Biochemist: The target is a DUF3703 domain-containing protein from Sphingomonadaceae.

Target sequence: MITSTAKPLTRTIVAPLLRDQYRLFRESSRTGDEAAAWRALEWEHILSQPYMGAHLASHWHMFRYAIELGDSREAAGQVVRFLLVPLGSLTGRLPAGNNGRARVSAFDPMPMPEGLAVLIEAARSAAERDA

Starting nanobody, numbered sequentially along the chain: QVQLVESGGGLVRTGGSLRLSCAASGSIFLDGIVKWYRQAPGLQREWIATIIGYDYVVYASSVEGRFTGSRENEETVYLYLNNLEPEDTAVYYCEVLDYVNGKKYWGQGTQVTVSS

The two are predicted to dock like this:
């Protein structure tokens, strides 16, 4: 007997969530709320990891923001992370919950943020109704 | 402080249409899961729609096919009410769950009255 599982997250399901996190980043950076801006970019990264194009864009967004803030260590780390994306995609090394920040190892899994888990479950439930 | 304002209600004949809006001061829809509810006099509040991002709207069976939810932008969400019936008469509320901080926000509601 095969147990029923929730419908997996596809690019179509994830795309509006990615857009929402990027919009939150833009609003938070515009108002000077650096903590909220980085949180939004980190959540964008977590959501983007299975999709090479979105994953690359996530690191590009972090790089741009690090430059804006004058954070040279973060900016340099984002260049490295950007270059590692194809390797992660080809090898399947996409650590769950990794926030994408330069000071975190590219290979370390991290706990899923509670609010992001809520958002993901809402999106999954909506996809099940549409199917 | 964030404030939620519903608008667009009014009096309409059976078979008519209205567009409700839910507008926020601030950016709560960027972090928001938006739900529409209604409450008719003497009845319990009824969930009618949930809007997630731009692409996903889930409806209660009582309104499916007649109501359409959509997001206009980061500050405004709409609920289109079509083929209205007297049973749709209620105060309509939007609720936003800010999934970052876990807070819920409600507006004051907007009255919809459907006459025969």
């Amino acid at each position: 007997m095969i147990t029923s599982t929730a419908k997996p997250l596809t690019r179509t399901i994830v795309a509006p969530l990615l857009r929402d996190q990027y919009r939150l980043f833009r609003e938070s950076s515009r108002t000077g709320d650096e903590a909220a801006a980085w949180r939004a970019l980190e959540w964008e990264h977590i959501l983007s990891q299975p999709y090479m194009g979105a994953h690359l864009a996530s690191h590009w967004h972090m790089f741009r923001y690090a430059i804006e803030l004058g954070d040279s260590r973060e900016a340099a780390g984002q260049v490295v992370r950007f270059l590692l994306v194809p390797l992660g995609s080809l090898t399947g090394r996409l650590p769950a919950g990794n926030n994408g920040r330069a000071r975190v190892s590219a290979f370390d899994p991290m706990p899923m943020p509670e609010g992001l888990a809520v958002l993901i479950e809402a999106a999954r439930s909506a996809a099940e109704r549409d199917a | 402080q964030v404030q939620l304002v519903e608008s667009g209600g009014g009096l309409v004949r059976t078979g008519g249409s209205l567009r409700l809006s839910c507008a926020a001061s601030g950016s709560i829809f960027l972090d928001g899961i938006v739900k529409w509810y209604r409450q008719a006099p003497g009845l319990q509040r009824e969930w009618i729609a949930t809007i997630i991002g731009y692409d996903y709207v889930v409806y209660a069976s009582s309104v499916e096919g007649r109501f359409t939810g959509s997001r206009e932008n980061e500050e405004t969400v709409y609920l289109y009410l079509n083929n209205l019936e007297p049973e749709d008469t209620a105060v309509y509320y939007c609720e936003v769950l800010d999934y970052v901080n876990g807070k819920k926000y409600w507006g004051q509601g907007t009255q919809v009255t459907v006459s025969s």

Structural biologist: All structures and binding effects here are model predictions, not experimental findings.

Biochemist: The binder's I33, in CDR1, rests against target L119. How does predicted affinity change with I33→W?

Structural biologist: Predicted affinity falls, so the starting design stays. The variant cannot be placed reliably on the target, which leaves its contacts unknown. The indole may be too bulky for the space beside L119.

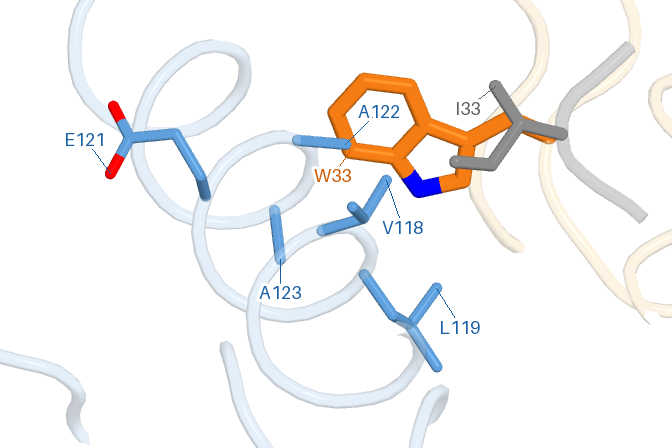
I33→W laid onto the earlier design's pose, with the old side chain gray, the new one orange, and target V118, L119, E121, A122 and A123 blue. These views use one predicted model apiece and draw its polar contacts as dashes; the text counts only contacts that most of the models share.

Biochemist: The binder's G53, in CDR2, only grazes target D20. How would G53→S change engagement?

Structural biologist: It strengthens predicted engagement, giving the best design so far. Serine lies against target P16 and D20, perhaps filling a small gap. Elsewhere, binder Y56 gains a hydrogen bond to the backbone of target A127, while binder D31 loses its salt bridge with target R39.

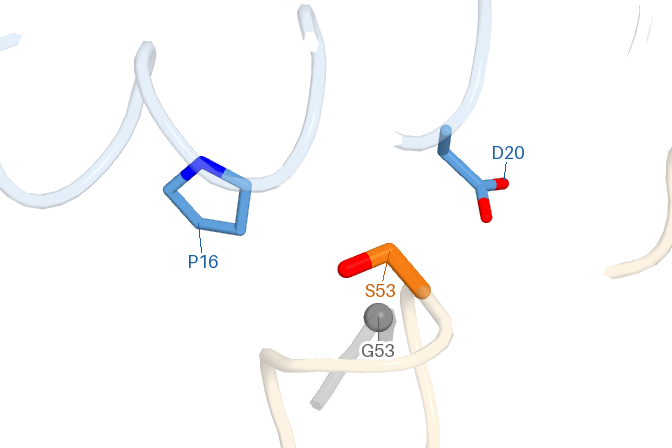
G53→S beside target P16 and D20.

Biochemist: In CDR1, binder I28 makes no lasting contact with the target. Would I28→V strengthen the grip?

Structural biologist: No, predicted binding stays roughly where it was, and I28 remains. Valine makes no lasting contact either, which probably explains why losing a carbon matters little. Binder E74 now meets target E27, and binder E64 no longer sits near the like charge of target D130, without net benefit.

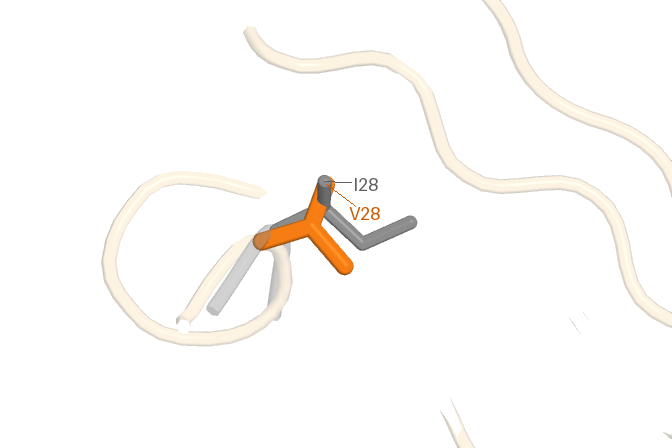
I28→V, with no target residue near enough to draw.

Biochemist: Back at binder I33, which touches target L119, is binding lower or higher after I33→L?

Structural biologist: Predicted binding is far lower, so isoleucine stays. No dependable bound arrangement emerges. Leucine matches isoleucine in size and is similarly hydrophobic, so I infer that shape matters: isoleucine branches next to the backbone, which may suit the packing or support the binder's local structure.

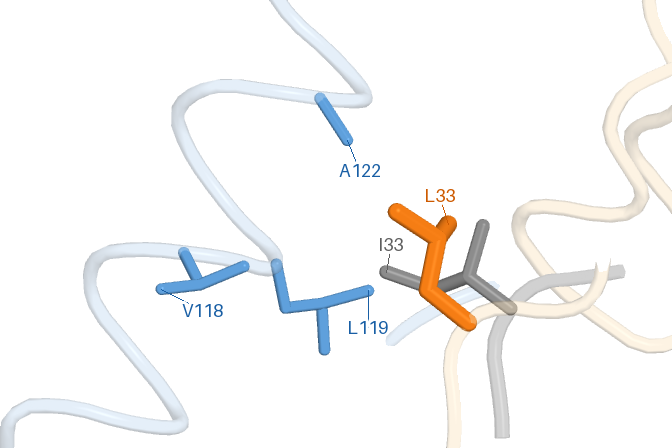
I33→L near target V118, L119 and A122.

Biochemist: Binder D31, in CDR1, now just brushes target L24 and R39. Would you keep the D31→Y variant or drop it?

Structural biologist: Keep it; predicted binding improves, and Y31 joins S53 in the best design so far. Tyrosine leans on L24 and hydrogen-bonds to R39. A ring tipped with a hydroxyl seems well suited to a spot where hydrophobic and charged side chains are neighbours. Binder I33 also picks up target A122, while binder L30 loses touch with target E27.

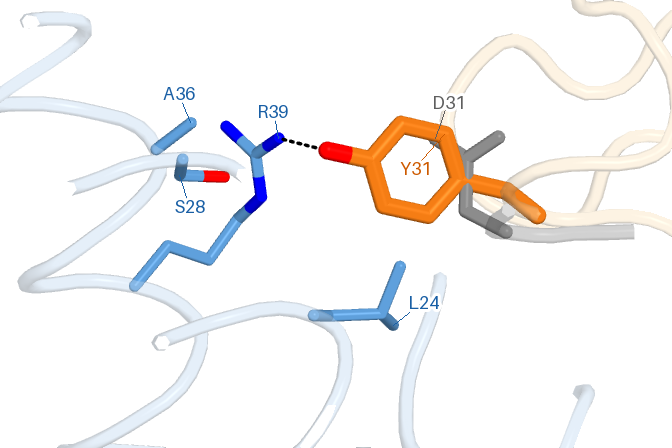
D31→Y among target L24, S28, A36 and R39.

Biochemist: Binder Y56, in CDR2, covers target I13, P16 and A123 and hydrogen-bonds to the A123 backbone. Describe the change in predicted affinity from Y56→P.

Structural biologist: Predicted affinity falls, and Y56 is retained. Proline holds none of those contacts, probably because it cannot reach across the patch, and it may also strain the loop. A new contact between binder V100 and target R39 does not make up the difference.

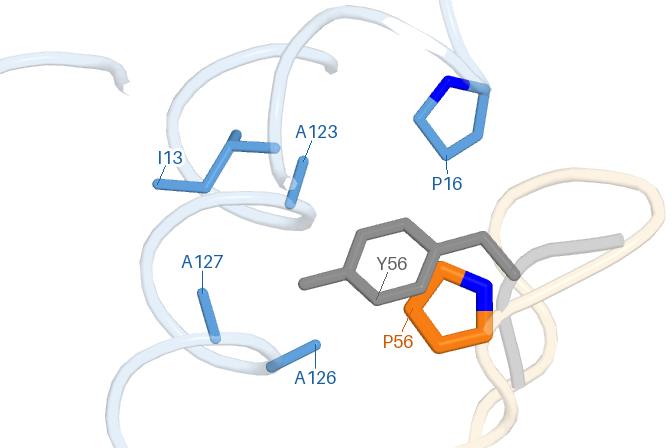
Y56→P with target I13, P16, A123, A126 and A127.

Biochemist: Binder I33 sits against target L119 and A122. Binder Y99, in CDR3, touches target W43, V118 and L119 and hydrogen-bonds to Q21. How would I33→M with Y99→F change engagement?

Structural biologist: It greatly weakens predicted engagement, so neither is carried forward. The complex is too uncertain to read contacts from. Methionine lacks isoleucine's branching, and phenylalanine lacks the hydroxyl for Q21. Either or both could be responsible.

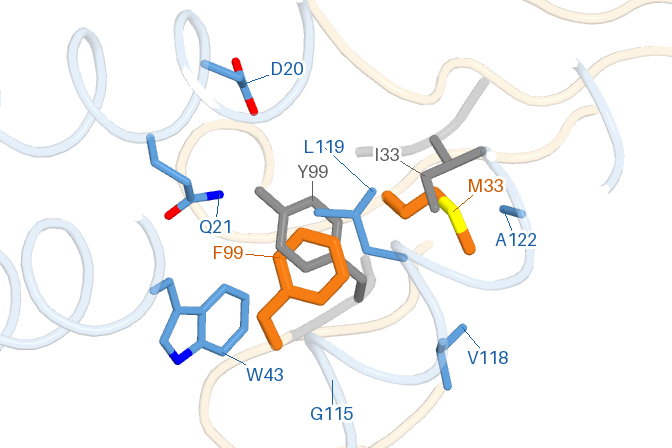
I33→M and Y99→F with target residues including Q21, W43, V118, L119 and A122.

Biochemist: Binder Y54, in CDR2, lies along target R23. Would Y54→F strengthen the grip?

Structural biologist: No, modelled binding stays about where it was, and tyrosine remains. Phenylalanine lies along R23 too, suggesting that the hydroxyl adds little here. Binder I52 gains a contact with target A126, with no evident advantage.

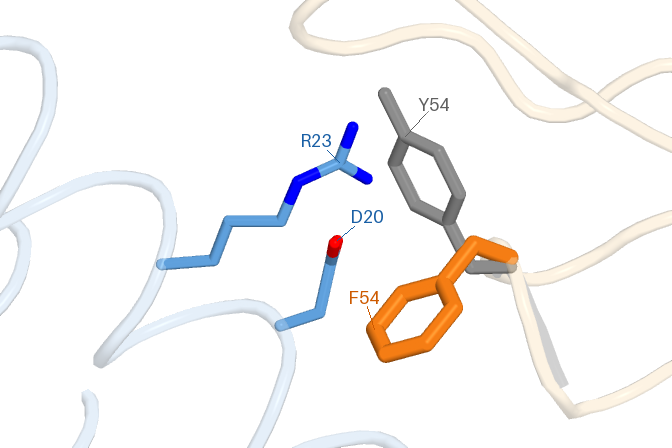
Y54→F beside target D20 and R23.

Biochemist: Binder D55, in CDR2, forms a salt bridge with target R19, and binder V100, in CDR3, skims target R39 and W43. Is binding lower or higher after D55→L with V100→D?

Structural biologist: Far lower in the prediction, so both are discarded. There is no trustworthy placement to inspect. Leucine cannot pair with the charge of R19, and aspartate might be costly to strip of water beside W43, even with R39 nearby. This design cannot separate those effects.

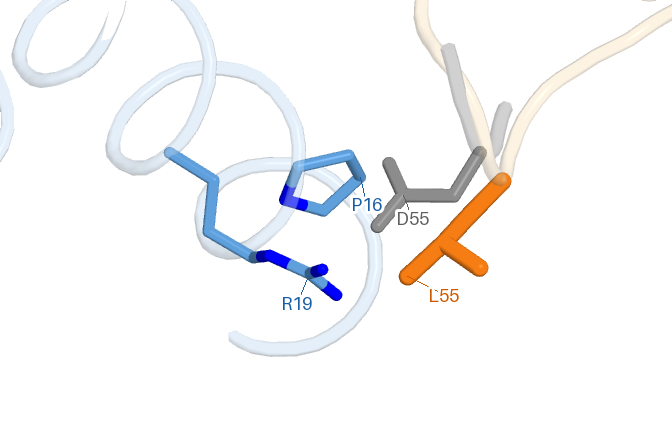
D55→L near target P16 and R19.

Biochemist: Take binder I33, against target L119 and A122, and binder Y54, against target R23. Would you keep or drop a variant with I33→G and Y54→R?

Structural biologist: Drop it; predicted binding suffers badly, and the binder finds no convincing position. Glycine removes a hydrophobic side chain, while arginine would bring positive charge toward R23. Both are plausible penalties, but neither is isolated here.

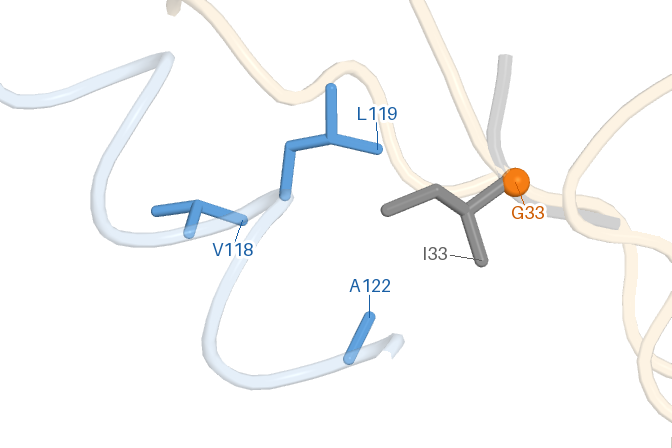
I33→G laid onto the earlier design's pose, with target V118, L119 and A122.

Biochemist: Binder V58, in CDR2, touches target A126, and binder Y99 engages target Q21, W43, V118 and L119. What happens to predicted affinity with V58→S and Y99→E?

Structural biologist: Predicted affinity falls sharply, and the best design so far is unchanged. The new contacts cannot be assigned with confidence. Both replacements put smaller, more polar groups where the target is largely hydrophobic, which may explain the loss, though their shares are unknown.

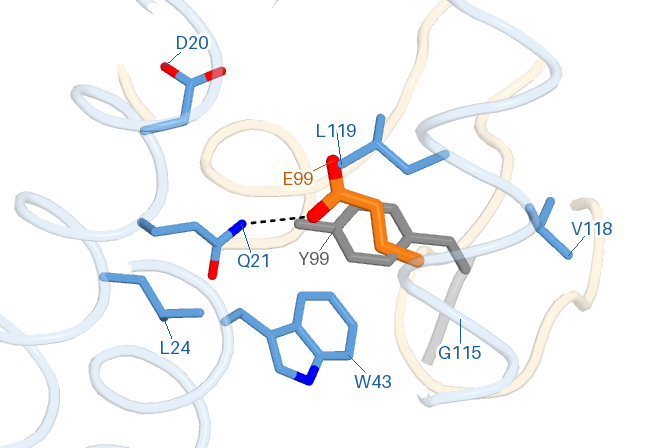
Y99→E with target residues including D20, Q21, W43, V118 and L119.

Biochemist: Binder L30, in CDR1, rests on target L24, and binder S53 on target D20. How would L30→R with the reversal S53→G change engagement?

Structural biologist: It strengthens predicted engagement, and both are carried into the best design so far. Arginine keeps the L24 contact and adds a salt bridge with target E27, as suits a hydrocarbon stem with a charged tip. Glycine hardly reaches D20.

Elsewhere, binder I33, T50 and I52 gain contacts with target V118, A126 and L119 respectively, while binder Y99 loses V118. The salt bridge is an appealing explanation, especially as serine was favored over glycine earlier, but the gain belongs to the pair.

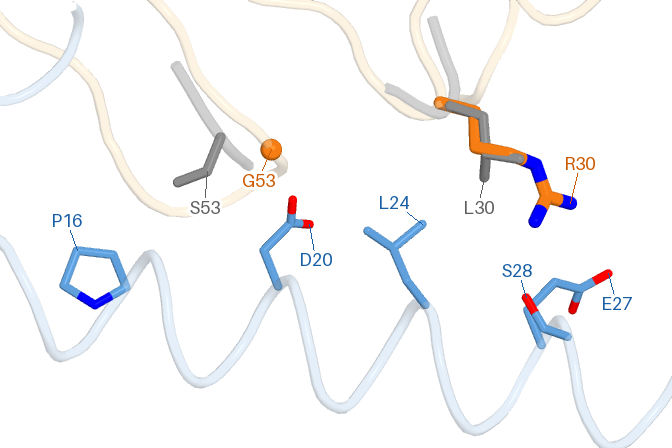
L30→R and S53→G with target P16, D20, L24, E27 and S28.

Biochemist: Binder Y54 still meets target R23, and binder Y56 spans target I13, P16 and A123, with its hydrogen bond to the A123 backbone. Would Y54→V with Y56→F strengthen the grip?

Structural biologist: No, computed binding stays roughly level, so both tyrosines remain. Valine still touches R23. Phenylalanine gives up I13 and the hydrogen bond but keeps P16 and A123 and adds target A126. Unless the replacements offset each other, this suggests that position 54 does not need a ring and that the ring at 56 matters more than its hydroxyl.

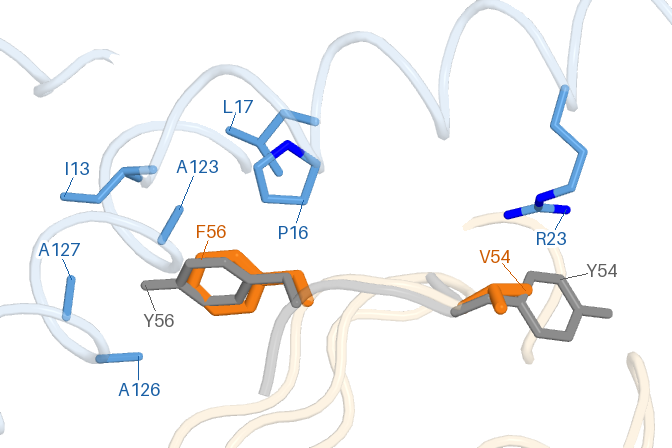
Y54→V and Y56→F with target residues including I13, P16, R23, A123 and A126.

Biochemist: Binder Y31 leans on target L24 and hydrogen-bonds to R39, while binder V57, in CDR2, has no consistent partner on the target. Is binding lower or higher after Y31→H with V57→I?

Structural biologist: Neither; predicted binding is essentially the same, and the pair is not adopted. Histidine keeps the L24 contact without the hydrogen bond, and isoleucine finds no partner either. A ring against L24 may therefore be the main contribution at 31, although the paired change leaves that uncertain.

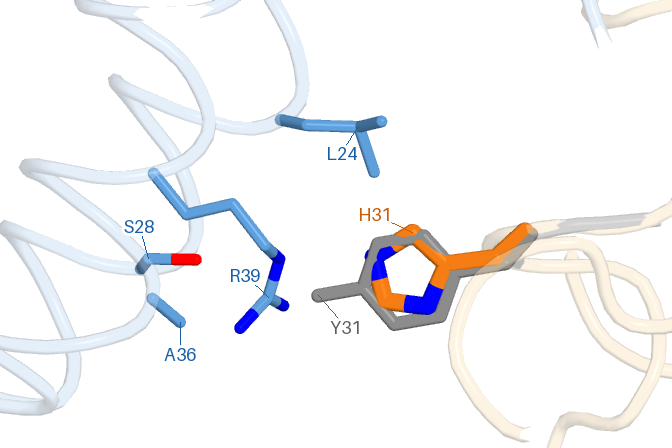
Y31→H among target L24, S28, A36 and R39.

Biochemist: Binder Y56 has its contacts with target I13, P16 and A123, including the backbone hydrogen bond. Would you keep the Y56→R variant or drop it?

Structural biologist: Drop it; predicted binding suffers. Arginine holds only P16, and its flexible, charged side chain probably covers this nonpolar patch less well than a ring.

Other contacts shift too. Binder I52 trades target L119 for A122, and binder T50 loses target A126. Target R23 gains a salt bridge with binder D55 and is no longer near the like charge of binder R71, but that apparently does not compensate.

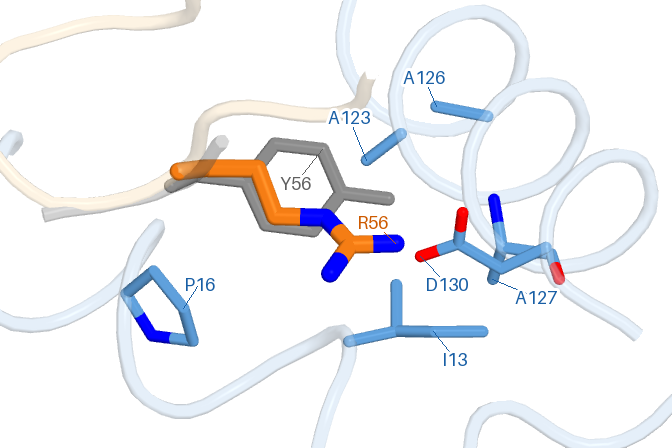
Y56→R with target I13, P16, A123, A126, A127 and D130.

Biochemist: Which design is best overall?

Structural biologist: The one carrying L30→R and D31→Y, with position 53 back at glycine. It is predicted to bind far better than the starting design, and its interface is modelled with confidence.

Final sequence: QVQLVESGGGLVRTGGSLRLSCAASGSIFRYGIVKWYRQAPGLQREWIATIIGYDYVVYASSVEGRFTGSRENEETVYLYLNNLEPEDTAVYYCEVLDYVNGKKYWGQGTQVTVSS

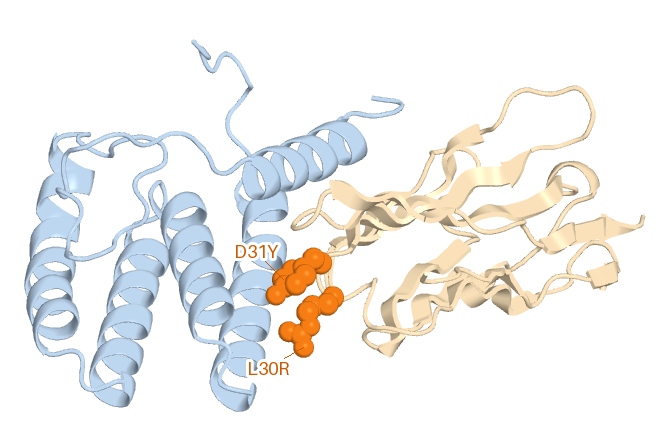
The whole final complex, with the target pale blue, the binder pale orange and the side chains that differ from the start as orange spheres.

Biochemist: What does this target want from a binder?

Structural biologist: The predictions favor close hydrophobic packing on its helices, with matching polar groups alongside. Binder position 33 does best as isoleucine against target V118, L119 and A122; tryptophan and even leucine lower predicted binding. Position 56 favors an aromatic ring over target P16 and A123, rather than proline or arginine. Binder W47, T50, I52 and V58 extend the packing around target A123 and A126, though none is tested alone.

Near target L24, the predictions favor a ring at binder 31 and, on the evidence of a paired change, arginine at 30 reaching target E27. They also support keeping binder Y99 against target Q21, W43 and L119, and binder D55 paired with target R19, although both are altered only in double replacements. Binder 28, 54 and 57 appear tolerant of the nonpolar replacements tried. Overall, the predictions argue against reshaping I33, removing the ring at 56, giving up the R19 salt bridge or placing charge on the hydrophobic patches.